Minibinder variants against a bacterial YbjN domain-containing protein

The target, a YbjN domain-containing protein: MSTVQTFDRNMIKNYLDSKQSWKYLQDQNGNFVVEFARDEDTGCELSLWMTVEGENKSIYAVRVYSDKRISKKDWGRAMKLCNEWNAHKRWGKAFLHINNPDTDTTAQILVEEEIDLETGIHQELLNDFTNTVFVSANNFWTEAHQKGGF

The starting binder, 93 residues long: NPVIDGILDVLQQVINDFLAANGDPDDPEAQAKLSEDQRELNAEFLAILAEFFKKALRLANAPSVTKEEEEQIVRDFEEFMAKYAEYLAKMAQ

Modelled complex:
Amino acid sequence: MSTVQTFDRNMIKNYLDSKQSWKYLQDQNGNFVVEFARDEDTGCELSLWMTVEGENKSIYAVRVYSDKRISKKDWGRAMKLCNEWNAHKRWGKAFLHINNPDTDTTAQILVEEEIDLETGIHQELLNDFTNTVFVSANNFWTEAHQKGGF
Amino acid sequence: NPVIDGILDVLQQVINDFLAANGDPDDPEAQAKLSEDQRELNAEFLAILAEFFKKALRLANAPSVTKEEEEQIVRDFEEFMAKYAEYLAKMAQ
């Protein structure tokens, strides 16, 4: 269907345009963002970020943030959940991000994947990669919310 | 929802106009052309923009929007546009 293309932001735009019901923006750094309303199954509002990174602008990073702030008393439990997820799931690296563990009282969990595309990529593979991360993030938060008490 | 879609169109234009006027926030050469006061104003405005854009974008992707939610985002948009006008006036000084 498509051929291997040089990776660039236009390929991300093509993916997002293919999601006809999604509204997105491109921020001042060229990052693409989709914000989702609170979903009952996940219990949170998800933010999908699609960025081009690296010195050669060849790294595609897909990161899913949530509005869920994890209180310090729950950091250990959250890290265990992320570790068990990463050990048993093929896609969607989950981790607790803490900016300053000495002073912060909350942290957030990110679900992400990065891929180095210096040799290019098919549009359909980029679409599938991005979809896979987003679906994995939804599954992560559904499990965290419904079974993990988050 | 055409009201919220219109808001997003304006917000995207504001972002595009900001980039055209100020250059890439992460480009040191572009940022060096700005005064310290201009860089501070830009950082303050970008925080205001990011907060409002998140609210509007979330509603645009919601499965449904109540009349109250629509009326609130319009009020928030009016407040945002007032802050944008104030930002532009300060940058012109």

The site consists mainly of target strands and loops from Ser21 to Ala37, along with Glu45. The binder meets it with helix 1, the following loop and helix 3. All structures and binding outcomes here are computed, not measured. Each variant is made from the template, the best design up to that point.

Carrying lysine 54 to methionine and arginine 58 to asparagine in helix 3, the binder forms a weaker predicted interaction than the template. Met54 adds contacts with target Val33 and Trp49, but Asn58 trades a salt bridge to target Glu45 for a hydrogen bond and leaves Phe36 and Ala37. Losing positive charge near acidic residues may be the cost.

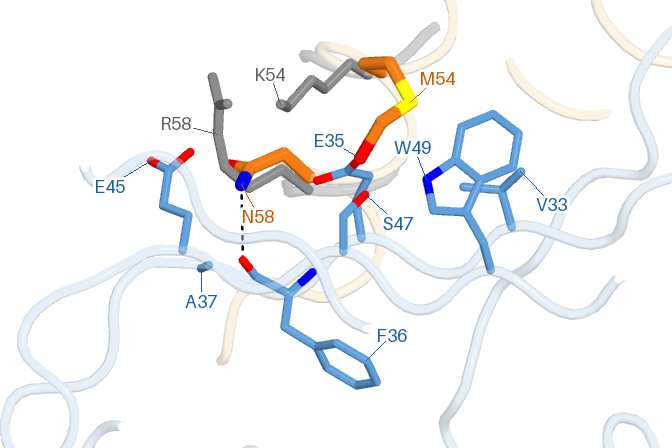
Lysine 54 to methionine and arginine 58 to asparagine, old side chains gray and new orange, with target residues including Glu35 and Glu45 in blue. Only one of the repeated predictions is pictured each time, with dashes for its possible hydrogen bonds; the text counts only contacts that most of the models share.

Given asparagine 61 to glutamine in helix 3, the variant is expected to fall far short of the template. Asn61 hydrogen-bonds to the target backbone at both Lys23 and Glu35. Glutamine keeps only the Lys23 bond, suggesting that it is too long to bridge the two.

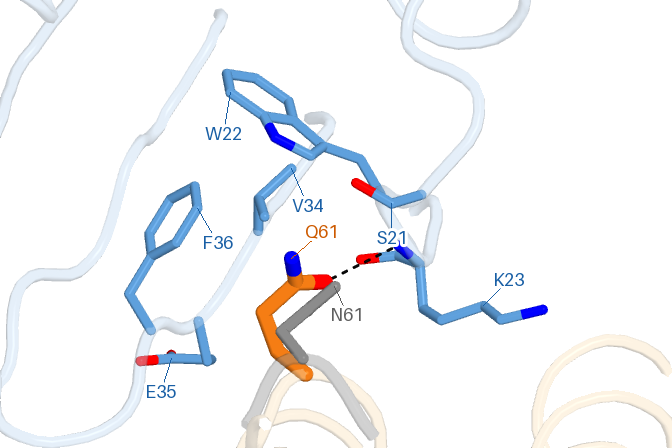
Asparagine 61 to glutamine, with target Trp22, Lys23 and Glu35.

Bearing aspartate 24 to alanine in the loop, the binder is predicted to bind more strongly. Either residue only grazes the target, but binder Asp26 now rests against target Asn29 and gains a backbone hydrogen bond to it. Removing a charge may let the loop settle closer. This becomes the template.

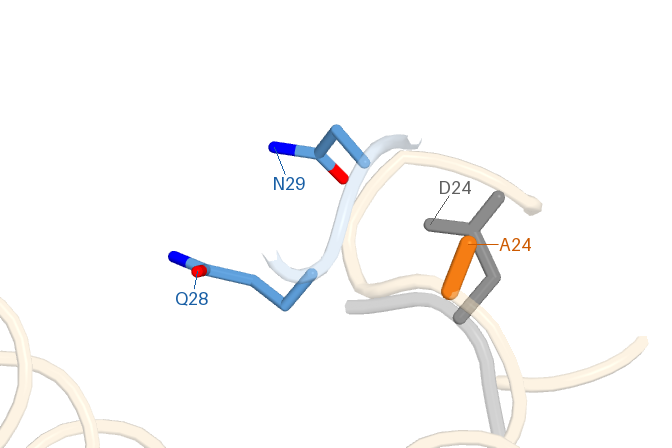
Aspartate 24 to alanine, with target Gln28 and Asn29.

Following leucine 46 to phenylalanine in helix 3, modelled binding is far worse. Both side chains touch target Gln28, but binder Asp26 loses target Asn29, and binder Leu57 loses target Val34. The larger ring probably pushes the surfaces apart.

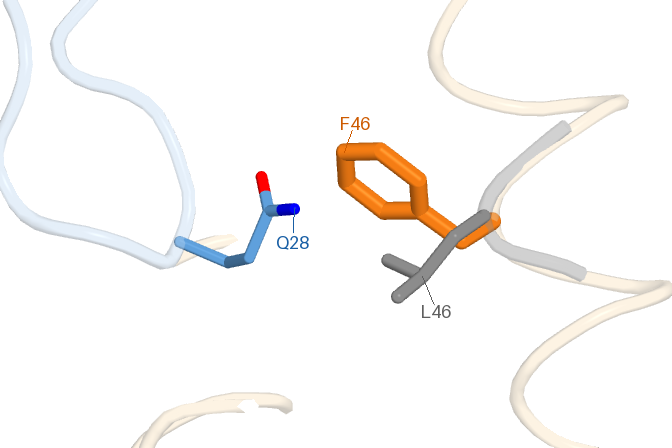
Leucine 46 to phenylalanine, with target Gln28.

Carrying lysine 54 to histidine, the binder forms a computed interaction that about matches the template's. Histidine stays against target Glu35, adds a hydrogen bond to it and reaches Trp49, perhaps making up for lysine's charge. Lys54 stays.

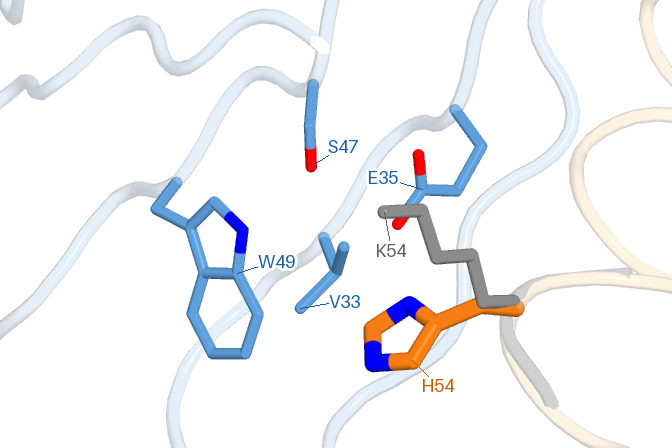
Lysine 54 to histidine, with target Glu35 and Trp49.

Given leucine 8 to tyrosine in helix 1, the variant is expected to bind far less well than the template. Leu8 lies against target Lys23 and Leu25, whereas tyrosine leaves Leu25 and bonds to the backbone of Tyr24. The ring seems to disturb its neighbours, as binder Asp5 loses its salt bridge to target Lys23 and binder Leu11 loses target Leu25.

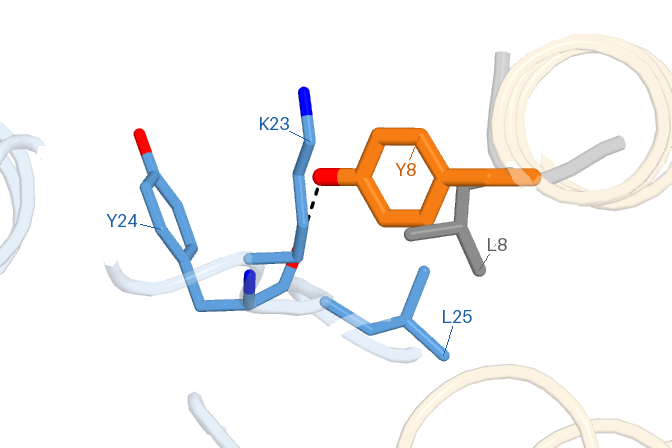
Leucine 8 to tyrosine, with target Lys23, Tyr24 and Leu25.

Bearing isoleucine 15 to serine in helix 1 and aspartate 26 to asparagine in the loop, the binder has stronger predicted binding. Where isoleucine leans on target Asp27 and Gln28, serine hydrogen-bonds to Gln28 and the backbone of Gln26. Binder Asn26 adds a hydrogen bond to target Asn29. Both plausibly suit this polar patch, though neither is tested alone, and both enter the template.

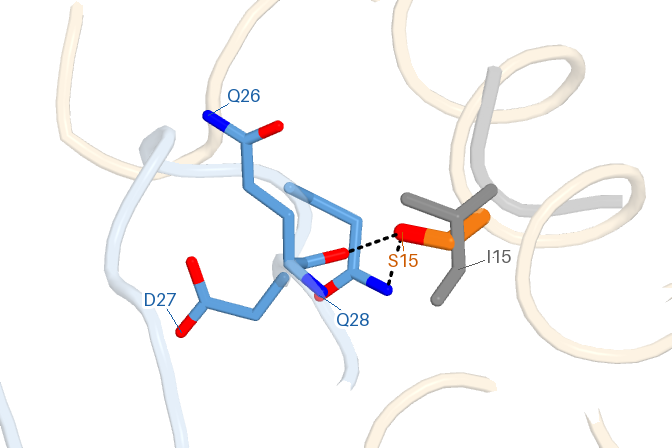
Isoleucine 15 to serine, with target Gln26, Asp27 and Gln28.

Following proline 25 to serine in the loop and leucine 57 to tyrosine in helix 3, predicted binding is far worse. In the template, Pro25 touches target Gln28 and Asn29, while Leu57 nestles among target Lys23, Tyr24, Leu25, Val33 and Glu35. The variant cannot be placed reliably, so a loosened loop or a crowded pocket is only a guess.

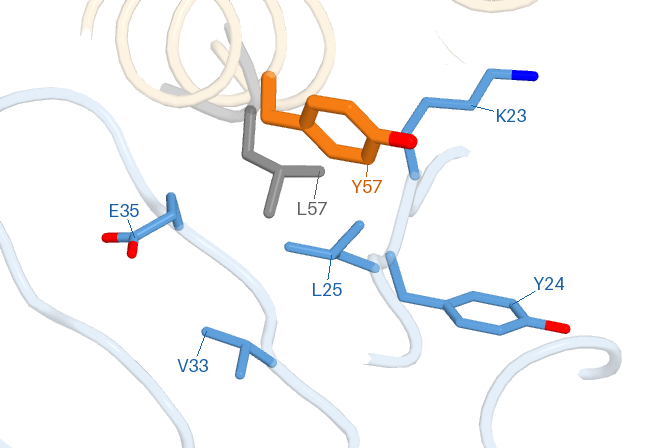
Leucine 57 to tyrosine, with target Leu25, Val33 and Glu35.

Carrying glutamine 12 to tyrosine in helix 1, the binder forms a much weaker modelled interaction. Gln12 lies along target Leu25 and hydrogen-bonds to the backbone of Gln26. Tyrosine bonds to the target backbone at Tyr24 instead. Binder Leu8 and Leu11 lose target Leu25 and the Asp5 salt bridge breaks, suggesting a displaced helix.

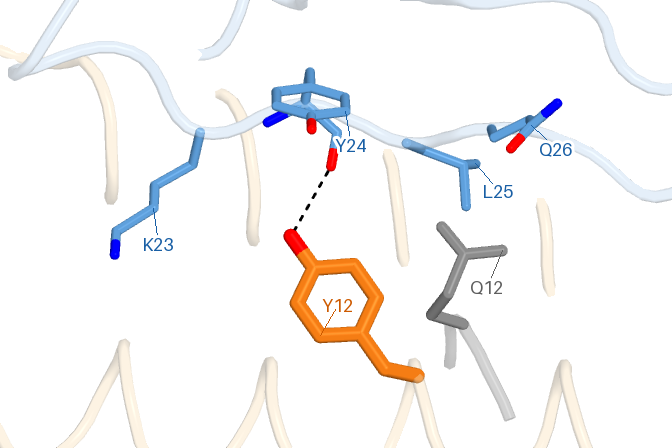
Glutamine 12 to tyrosine, with target Tyr24, Leu25 and Gln26.

Given proline 25 to lysine and leucine 57 to phenylalanine, the variant is expected to fall far below the template. No dependable structure emerges to compare contacts. The loop may need proline's rigidity, or a ring may not fit leucine's space, or both.

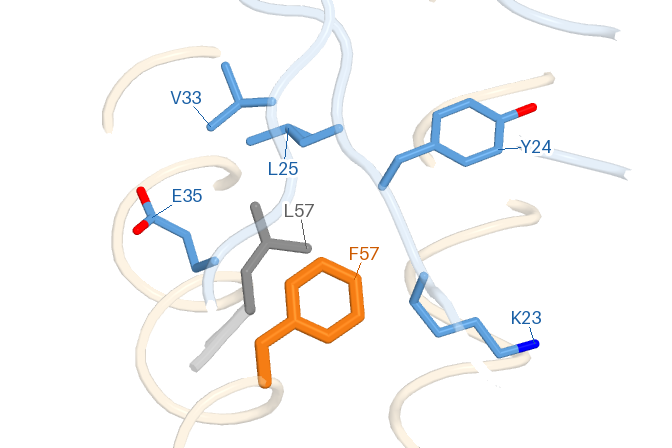
Leucine 57 to phenylalanine, with target Leu25, Val33 and Glu35.

Bearing serine 15 to glutamine, the binder is predicted to bind much less strongly. Glutamine touches target Asp27 but makes neither of serine's hydrogen bonds, probably because it overshoots partners so near the helix.

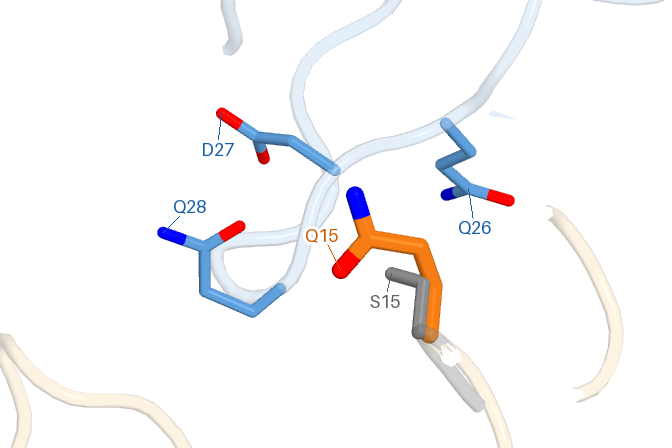
Serine 15 to glutamine, with target Gln26, Asp27 and Gln28.

Following glutamine 12 to asparagine, computed binding is far worse. The same amide on a shorter chain apparently cannot reach target Gln26 and makes no lasting contact. Binder Ser15 also loses its bond to that residue's backbone.

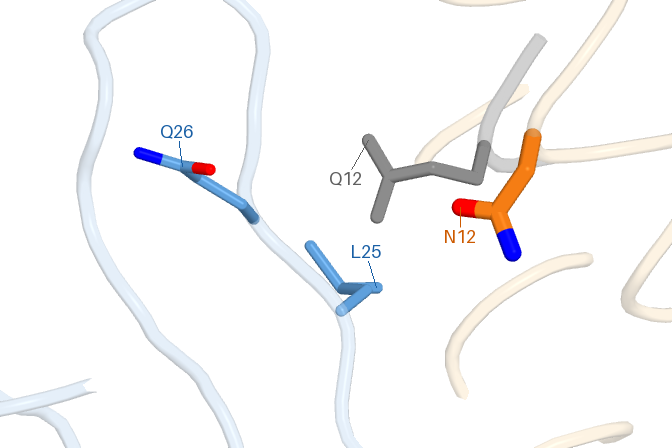
Glutamine 12 to asparagine, with target Leu25 and Gln26.

Carrying asparagine 26 to proline and aspartate 76 to glutamate, the binder forms a far weaker predicted interaction. Proline, lacking both a backbone NH and a polar side chain, touches target Asn29 without either hydrogen bond. Position 76, in helix 4, has no stable target contact before or after, so the loop mutation is the likelier cause.

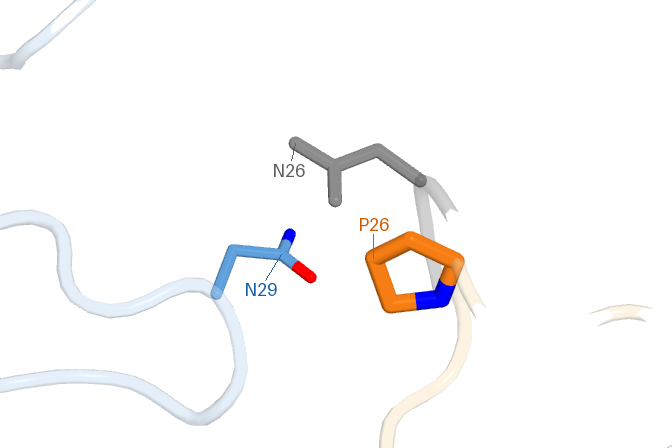
Asparagine 26 to proline, with target Asn29.

Given proline 25 to threonine and alanine 60 to aspartate, the variant is expected to trail the template by a wide margin. The mutations replace the loop's ring beside target Gln28 and Asn29 and a small helix 3 residue against target Lys23. The resulting pose is too uncertain for contacts to explain the drop.

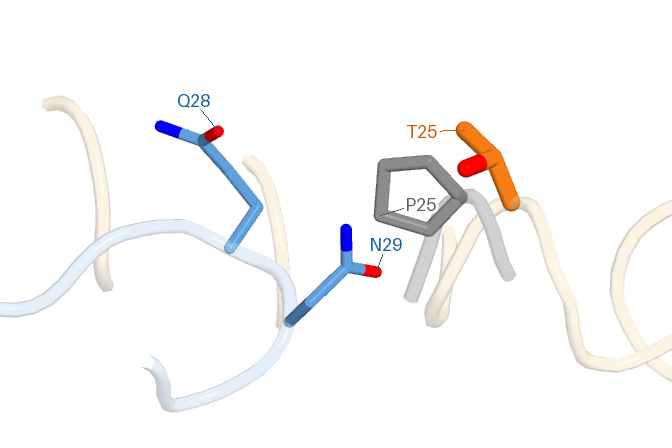
Proline 25 to threonine, laid onto the template's pose, with target Gln28 and Asn29.

Bearing lysine 54 to isoleucine, the binder binds less strongly in the prediction. Isoleucine still touches target Glu35, and binder Arg58 gains a salt bridge to that residue. Unlike lysine or histidine, however, isoleucine offers the carboxylate no polar partner, which may explain the loss.

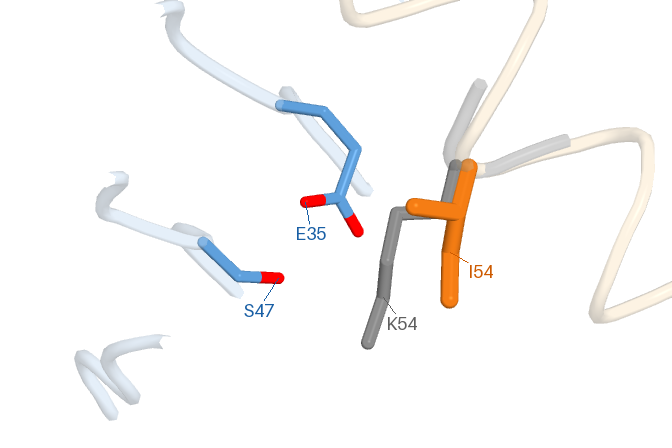
Lysine 54 to isoleucine, with target Glu35 and Ser47.

Following leucine 19 to valine in helix 1, modelled binding is better than the template's. Leucine only brushes target Gln28, while valine sits against it, so the compact branched shape seems to fit better. Val19 joins the template.

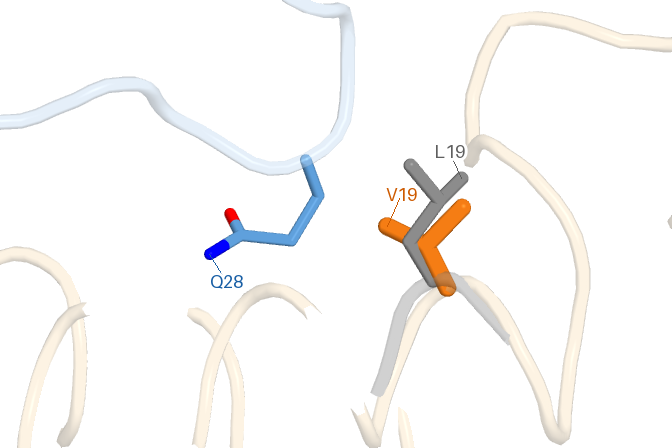
Leucine 19 to valine, with target Gln28.

Carrying glutamine 12 to leucine, the binder forms a much weaker computed interaction. Leucine hardly reaches target Leu25, and its side chain cannot hydrogen-bond to the backbone of Gln26. Binder Ser15 loses its own bond there too, suggesting that Gln12 holds this stretch of helix in place.

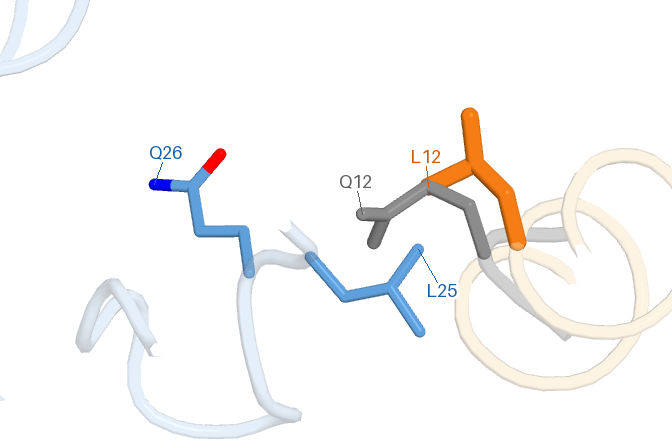
Glutamine 12 to leucine, with target Leu25 and Gln26.

Given serine 15 to asparagine, the variant is expected to fall short of the template. Asparagine keeps serine's partners and adds bonds to the target backbone at Asp27 and Gln28. Yet binder Leu11 loses target Leu25 and binder Phe53 loses target Asp27, so the extra bulk may cost more than the bonds repay.

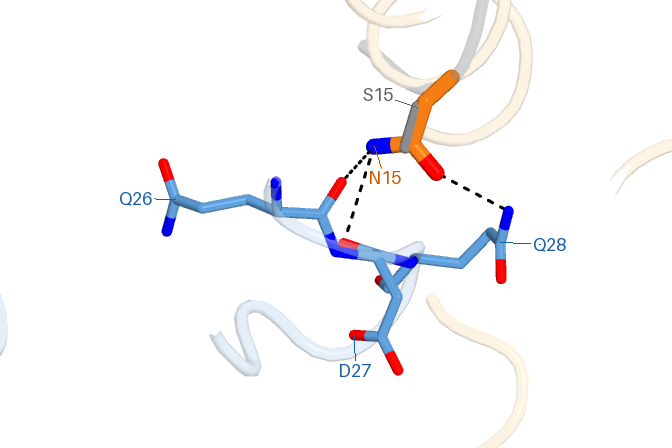
Serine 15 to asparagine, with target Gln26, Asp27 and Gln28.

The best design carries isoleucine 15 to serine, leucine 19 to valine, aspartate 24 to alanine and aspartate 26 to asparagine. It is predicted to bind far better than the start, with a confidently modelled interface.

Its sequence: NPVIDGILDVLQQVSNDFVAANGAPNDPEAQAKLSEDQRELNAEFLAILAEFFKKALRLANAPSVTKEEEEQIVRDFEEFMAKYAEYLAKMAQ

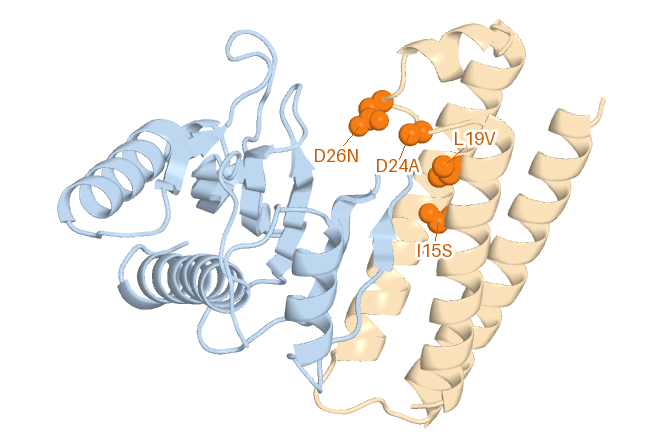
The final complex, target pale blue and binder pale orange, with side chains that differ from the start as orange spheres.

The predictions favor polar side chains of just the length to meet this target's exposed backbone: binder Gln12 and Ser15 at target Gln26, and binder Asn61 between target Lys23 and Glu35. Around target Gln28 and Asn29, they favor compact Val19, Leu46 and a loop with Ala24 and a hydrogen-bonding residue at 26. Binder Leu8, Leu11, Phe53 and Leu57 give target Leu25 a hydrophobic cover, flanked by salt bridges from binder Asp5 to target Lys23 and binder Arg58 to target Glu45. Lysine or histidine suits position 54, beside target Glu35.

They disfavor aromatic rings at 8, 12 and 46, a shorter or nonpolar residue at 12, longer amides at 15 and 61, and isoleucine at 54. Binder Pro25, Leu57, Arg58 and Ala60 seem best kept, and proline at 26 avoided, although that evidence comes only from paired mutations.